Designing a nanobody against a DUF1905 domain-containing protein

The target, a DUF1905 domain-containing protein from Alphaproteobacteria: MSSDIPPLAHIRFTGTVIEWRGPAPFFFIAVPSDLVETVRRAARLASYGWGVVPVQASVNDTAFTTSLFPKDGGYLLPLKVVVRKNAGIALGDTVTVDIQVAGKDGM

The starting nanobody: EVQLVESGGGVVQPGRSLRLSCAASGFSFDDYLMHWVRQAPGKGLEWIGNIILSISTNYNPSLKSLVTISRDDSTNTLYLQMNSLRAEDTAIYYCARQDLGGKPTLGGLDSWGKGTLVTVSS

This is the structural model for those sequences.
């Protein structure tokens, strides 16, 4: 049977690469405020109980897997070094973002 | 090589507080979530909480008021602060890591420390 189970949410938006500085810089794209509840509903439906939301994502056609994590009432999409290099993106860039939240089927 | 080494366990009196440490090496915290999990004698594993890049923390609702997870990025050290300890908090305490794209389940924690024993004794 199909491995193409429909996502619990599929959002697409334009976002800006932002930085959080700790001992090392971390880079993110924030989920726009008008899409946050869509992600939250999908996370509840998937029964993800540990605060993070596993996603299939792409930025400017570079695909990767990661998790959205909650911050200040919203969600952040983390950008690993390899993703930033492959997509050719840097702090302050505006990028096209595609995020799919999958269910926990097969748990 | 990935290593997670817990410390700070021991015997404590009920009502006291204790801070556990987990020294992490061999991987970049940028790509992982860090978790605390415990196992009381004769019981299953119980998730305590996680921390994501020092930015976001999430807790087991039943323990939320009793624990705080933090980390020091300059030393790659994860901490678990536990307050108002009770006999039922006696357990082996583990730190573990999860890939950012991994499943948020106990089976999705891909590296574990050997644990540190906390005994709460009256």

The site combines strands bearing target W20, F26, F28, S67 and F69 with loops bearing target Y48, W50, V52 and K80, so much of it is aromatic. The nanobody's CDR2 loop covers the aromatic strand residues, while CDR3 and nearby side chains surround target W50. Numbering runs sequentially along each chain rather than by an antibody scheme.

All structures and binding outcomes here are computed, not measured. Each candidate adds substitutions to the best design so far, and they are carried forward only if it ranks higher. Residues belong to the nanobody unless marked as the target's.

Problem: D31 rests against target K80, and K103 has no stable partner. What do D31I and K103E do?

Solution: Predicted binding is reduced. The candidate cannot be placed reliably on the target, so contacts offer no explanation.

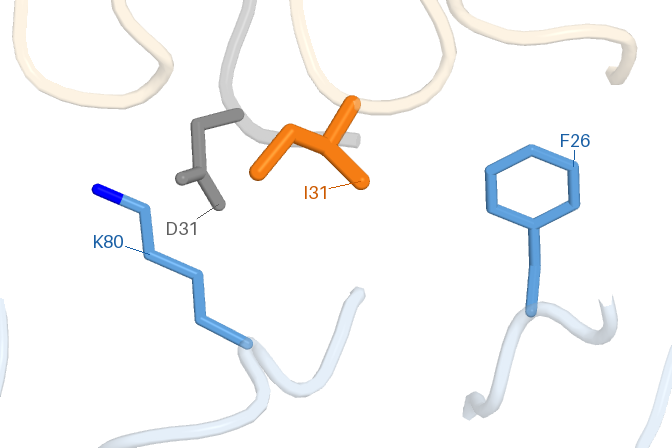
D31I is overlaid on the earlier pose, with the old side chain gray, the new one orange, and target F26 and K80 blue. The close-ups each come from a single predicted structure, whose polar contacts are dashed; only those that persist from model to model count as bonds in the text.

Problem: N58 lies against target W50 and G51, and D99 forms a salt bridge with target K80. How do N58A and D99E fare?

Solution: The candidate scores above the start, and both substitutions stay. A58 only grazes its partners, E99 loses the salt bridge, and backbone hydrogen bonding to target S67 passes from L100 to G101. CDR3 may settle more favorably, but neither substitution can be credited alone.

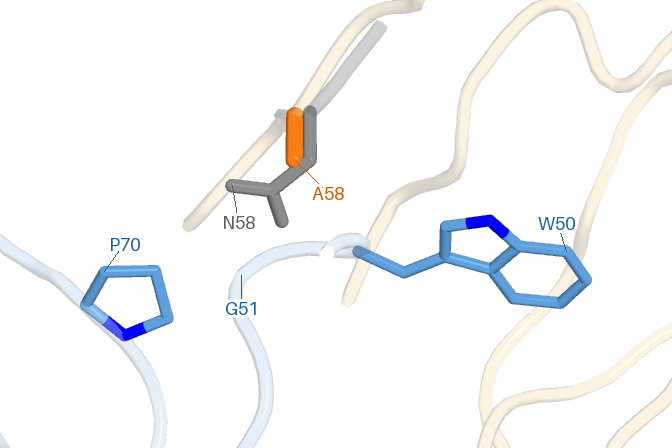
N58A is shown beside target W50, G51 and P70.

Problem: D30 contacts target F26, and H35 contacts target W50. What follows from D30V and H35V?

Solution: Predicted binding is essentially unchanged, so neither is kept. Each valine retains the aromatic partner, and E99 forms a salt bridge with target K80. These contacts may not require polar side chains.

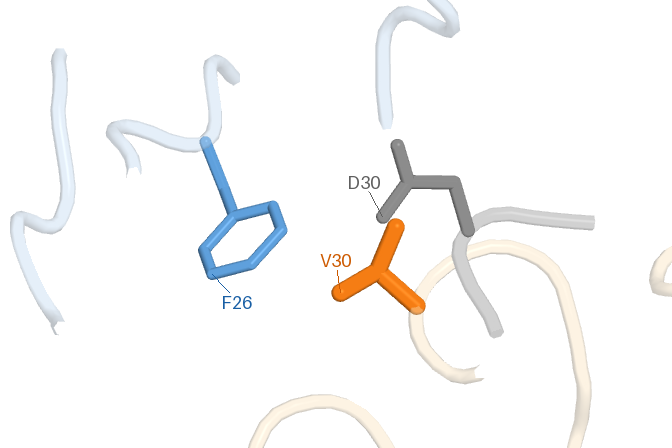
D30V appears next to target F26.

Problem: L53 leans on target F26, A58 brushes target W50 and G51, and T105 skims that tryptophan. What about L53P, A58N and T105S?

Solution: This candidate ranks lower. N58 restores closer packing and S105 keeps a light touch, but P53 has no lasting contact. Losing leucine from the aromatic patch is a plausible cost.

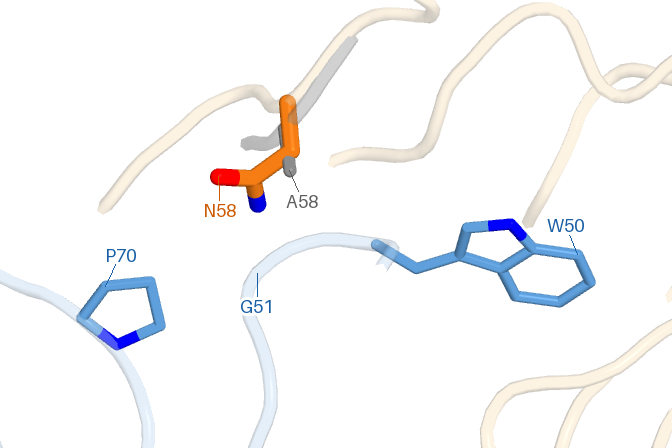
A58N is drawn with target W50, G51 and P70.

Problem: L33 meets target V52, and L109 meets target W50. How does the design respond to L33I and L109H?

Solution: It scores far below the best design so far, and no dependable pose emerges. Polar histidine may suit the hydrophobic surroundings of target W50 poorly, though its effect is not isolated.

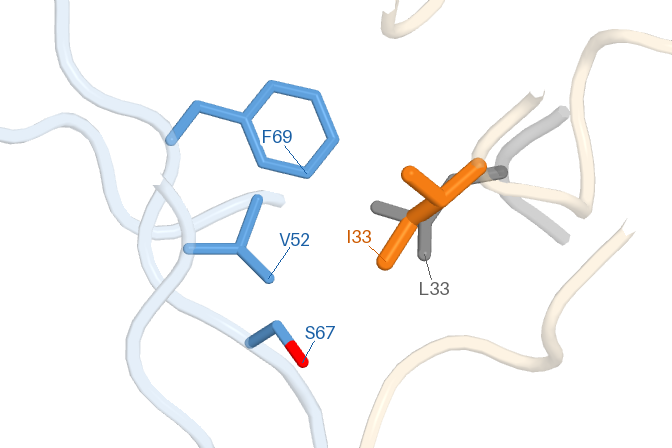
L33I is shown among target V52, S67 and F69.

Problem: S56 hydrogen-bonds to the backbone of target P70, and P104 nestles against target Y48, W50 and P54. What comes of S56V and P104W?

Solution: The pair is predicted to be severely damaging, and the pose is uncertain. Valine lacks serine's hydroxyl and tryptophan is much larger than proline, so lost bonding or crowding could be responsible.

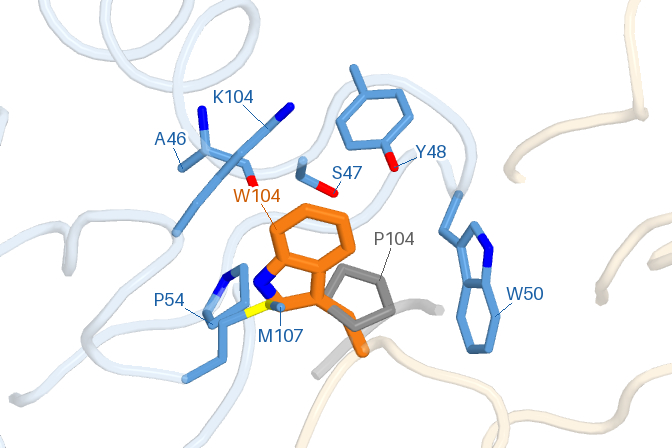
P104W appears with target residues including Y48, W50 and P54.

Problem: L33 sits against target V52, while A58 hardly reaches target W50 and G51. What do L33I and A58Y bring?

Solution: Predicted binding is improved, and both are carried forward. I33 keeps target V52, Y58 covers target W50, G51 and P70, and L53 gains target F28. The broad tyrosine ring plausibly fills space that alanine leaves open, although I33 may contribute.

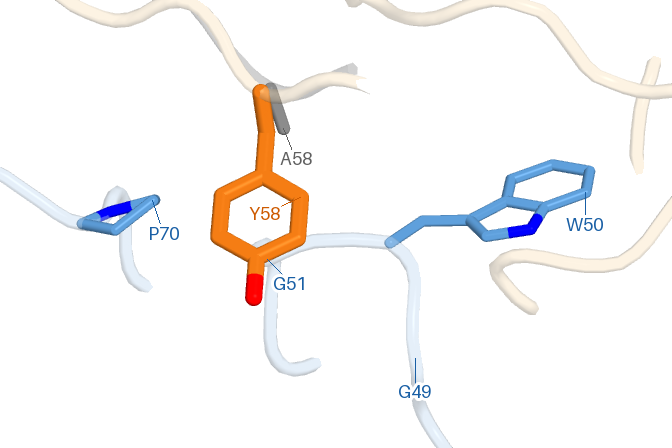
A58Y is shown with target G49, W50, G51 and P70.

Problem: D31 now just grazes target K80, and K103 grazes target M107. How do D31I and K103E behave in this background?

Solution: The candidate ranks far lower. I31 reaches target F26 and E103 forms a salt bridge with target K104, while L53 loses target F28. The new contacts look favorable and do not explain so large a drop.

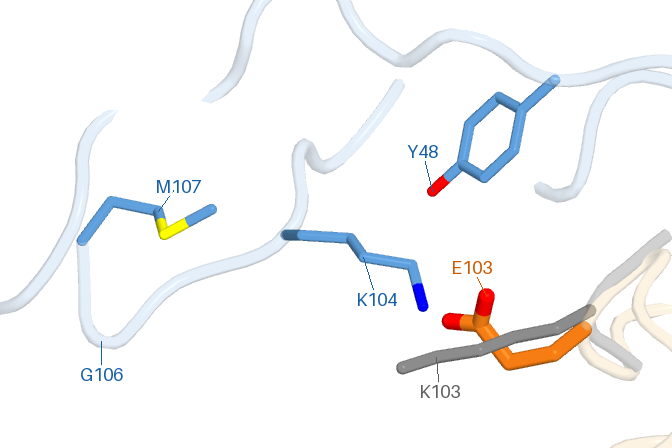
K103E is drawn near target Y48, K104 and M107.

Problem: Q98 lightly touches target V52, as K103 does target M107. What is the effect of Q98H with K103E?

Solution: The pair underperforms in silico. H98 skims target W50 and V52, and E103 lies against target K104 without a salt bridge. These contacts may be too slight to offset a change in the loop's charge and shape.

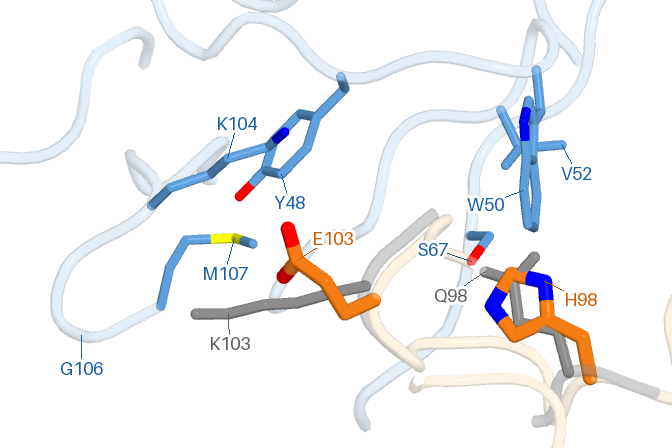
K103E and Q98H appear with target W50, V52, K104 and M107.

Problem: D31 is in marginal contact with target K80, and G107 has no regular partner. Where do D31I and G107E place the design?

Solution: It scores far below the best design so far. I31 meets target F26, but D30 loses that ring and I33 loses target V52, while E107 stays unengaged. CDR1 packing may be disturbed.

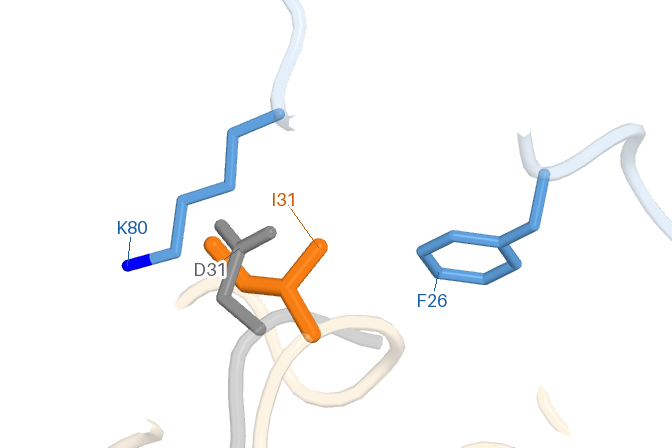
D31I is shown beside target F26 and K80.

Problem: D31 and Q98 only brush target K80 and V52, respectively. What happens with D31I and Q98H?

Solution: Predicted binding is greatly reduced. The pose shifts, putting I31 on target W20 and H98 on target W50 and V52. I33 trades target V52 for F69, which I52 gives up, suggesting that the new contacts displace a better arrangement.

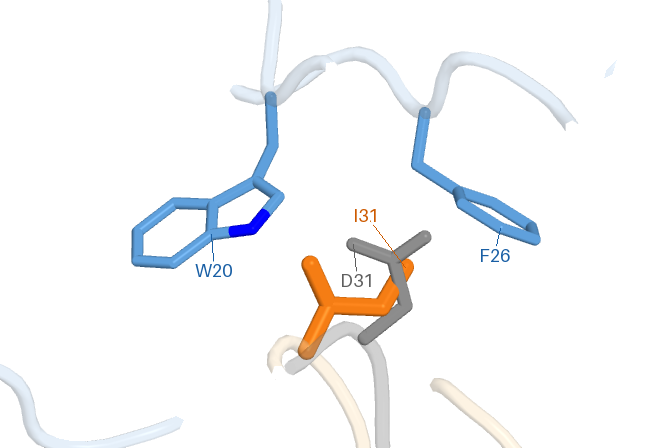
D31I appears near target W20 and F26, with the old binder overlaid on the new pose.

Problem: D31, Q98 and K103 lie at the fringes of target K80, V52 and M107, respectively. What if D31I, Q98H and K103E are combined?

Solution: The combination ranks far lower. I31 finds target F26, while H98 and E103 make only glancing contacts. D30 leaves target F26 and P104 leaves target W50, which may outweigh any gain.

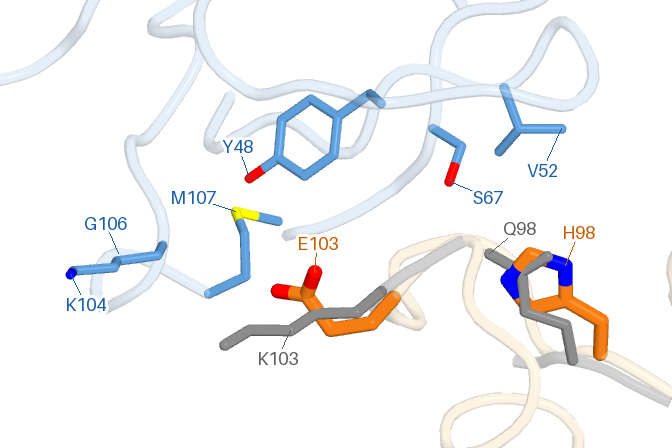
K103E and Q98H are drawn with target Y48, V52 and K104.

Problem: S56 hydrogen-bonds to target P70, K103 skims target M107, and T105 skims target W50. How do S56V, K103M and T105F compare?

Solution: They underperform heavily in silico. V56 contacts target F69 and K71, M103 contacts target Y48 and M107, and F105 remains peripheral. The serine's hydrogen bond disappears, as does the one between the I55 backbone and target K71, and added hydrophobic packing seems unable to replace them.

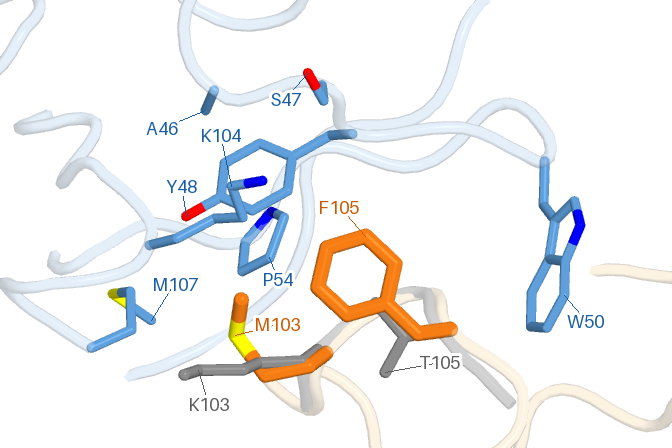
K103M and T105F appear among target Y48, W50, P54 and M107.

Problem: Y58 spans target W50, G51 and P70, while Q98 and K103 graze target V52 and M107. What results from Y58A, Q98H and K103E?

Solution: The candidate ranks lower, with all three new side chains making only faint contact. Losing the ring may matter, but Q98H and K103E also underperform without Y58A, so its share is unclear.

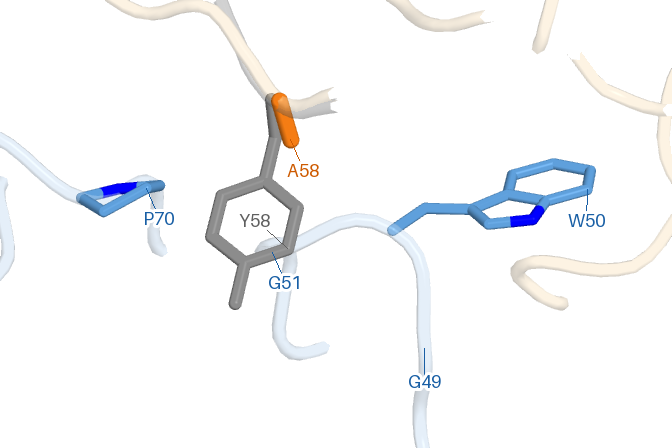
Y58A is shown with target G49, W50, G51 and P70.

Problem: I52 packs against target V52 and F69, and L109 against target W50. What do I52R and L109I do?

Solution: They are predicted to be highly damaging, leaving no trustworthy pose. Burying a charged arginine between hydrophobic residues is a likely cost, though isoleucine's different branching could also matter.

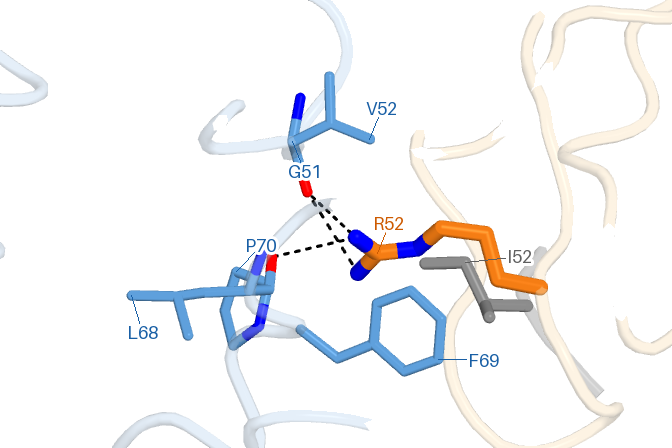
I52R is drawn beside target V52, F69 and P70.

Problem: The G101 backbone hydrogen-bonds to target S67, and L106 rests on target W50. How do G101W and L106W fare?

Solution: Predicted binding is sharply reduced. W101 lies on target P78 and K80 without the hydrogen bond, and W106 keeps target W50. D30, I33 and L53 each lose a contact, suggesting that the bulk unsettles other loops.

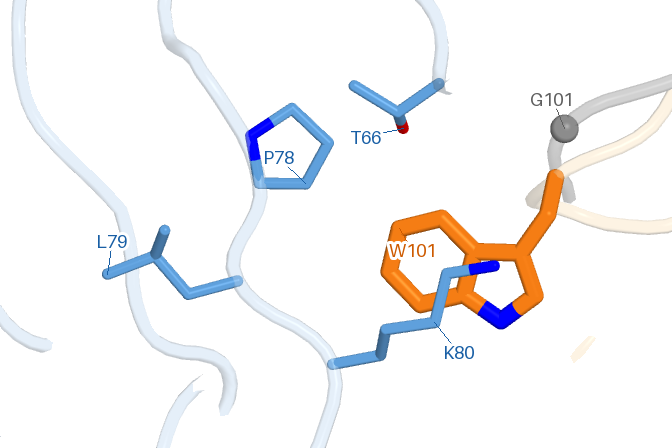
G101W appears near target P78 and K80, with the old binder superimposed on the new pose.

Problem: P104 fits against target Y48, W50 and P54, and L106 shares that tryptophan. What about P104S and L106I?

Solution: The candidate scores below the best design so far. I106 retains its partner, but S104 merely brushes target W50, V52 and P54. Proline's rigid, nonpolar ring probably fits this hollow better than serine.

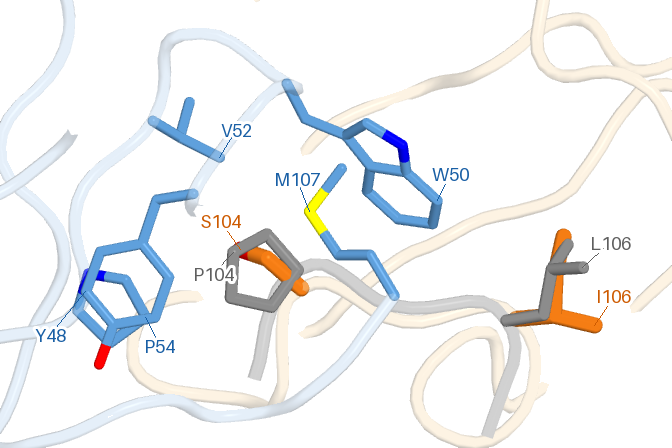
P104S and L106I are shown with target Y48, W50, V52 and P54.

Problem: I52 bridges target V52 and F69, and S56 hydrogen-bonds to target P70. What follows from I52L and S56M?

Solution: The pair is predicted to be damaging. L52 keeps only target F69, and M56 exchanges the hydrogen bond for packing against target F28 and F69. Either loss could account for the result.

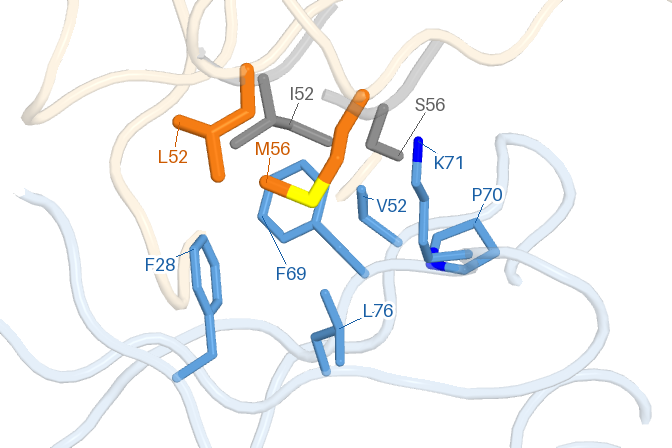
S56M and I52L appear with target F28, V52, F69 and P70.

Problem: F29 and G107 have no stable partners, and D31 grazes target K80. What comes of F29D, D31I and G107E?

Solution: The candidate outperforms the best design so far in silico, and all three stay. I31 contacts target F26, L53 trades target F28 for W20, and L100 gains target P78. Since D31I and G107E alone rank far lower, F29D makes the difference in this background. Neither D29 nor E107 steadily touches the target, so the effect is presumably indirect, perhaps through the shape of CDR1.

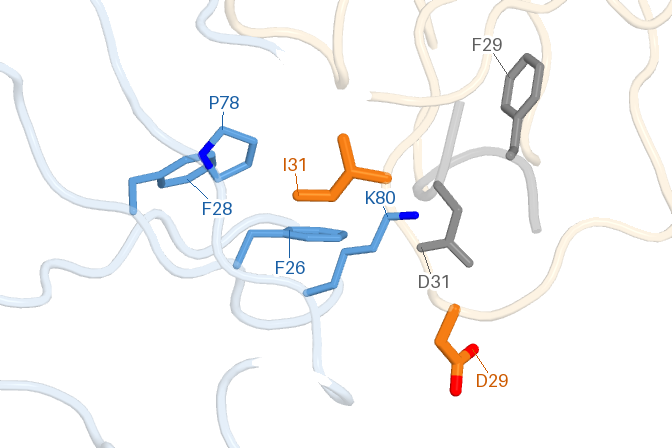
D31I and F29D are drawn with target F26, F28, P78 and K80.

This candidate is the best overall. It carries F29D, D31I, L33I, N58Y, D99E and G107E, ranks far above the start and has a confidently predicted interface.

Its sequence: EVQLVESGGGVVQPGRSLRLSCAASGFSDDIYIMHWVRQAPGKGLEWIGNIILSISTYYNPSLKSLVTISRDDSTNTLYLQMNSLRAEDTAIYYCARQELGGKPTLEGLDSWGKGTLVTVSS

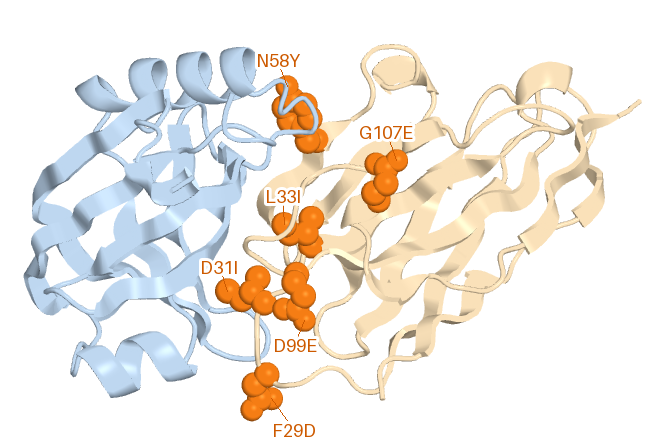
The whole complex shows the target in pale blue and the nanobody in pale orange, with side chains that differ from the start as orange spheres.

The predictions favor a binder that encloses target W50 with H35, W47, a ring at 58, compact P104, and nonpolar L106 and L109. They also favor branched hydrophobic side chains across the neighboring surface: I33 on target V52, and I31, I52, L53 and I55 over target W20, F26, F28 and F69. Isoleucine at 31 appears in a higher-ranking design only alongside D29 and E107.

The favored design also keeps hydrogen bonds from N50 and S56 to the backbones of target W50 and P70, and from the backbones of I55 and G101 to target K71 and S67. This argues for a small hydroxyl side chain at 56 and glycine at 101.

Although grouped substitutions leave individual effects uncertain, the predictions disfavor charge at 52, proline at 53, hydrophobic replacements at 56, histidine at 98 or 109, glutamate at 103, and added tryptophans in CDR3. Extra contacts, even a salt bridge, do not by themselves improve predicted binding.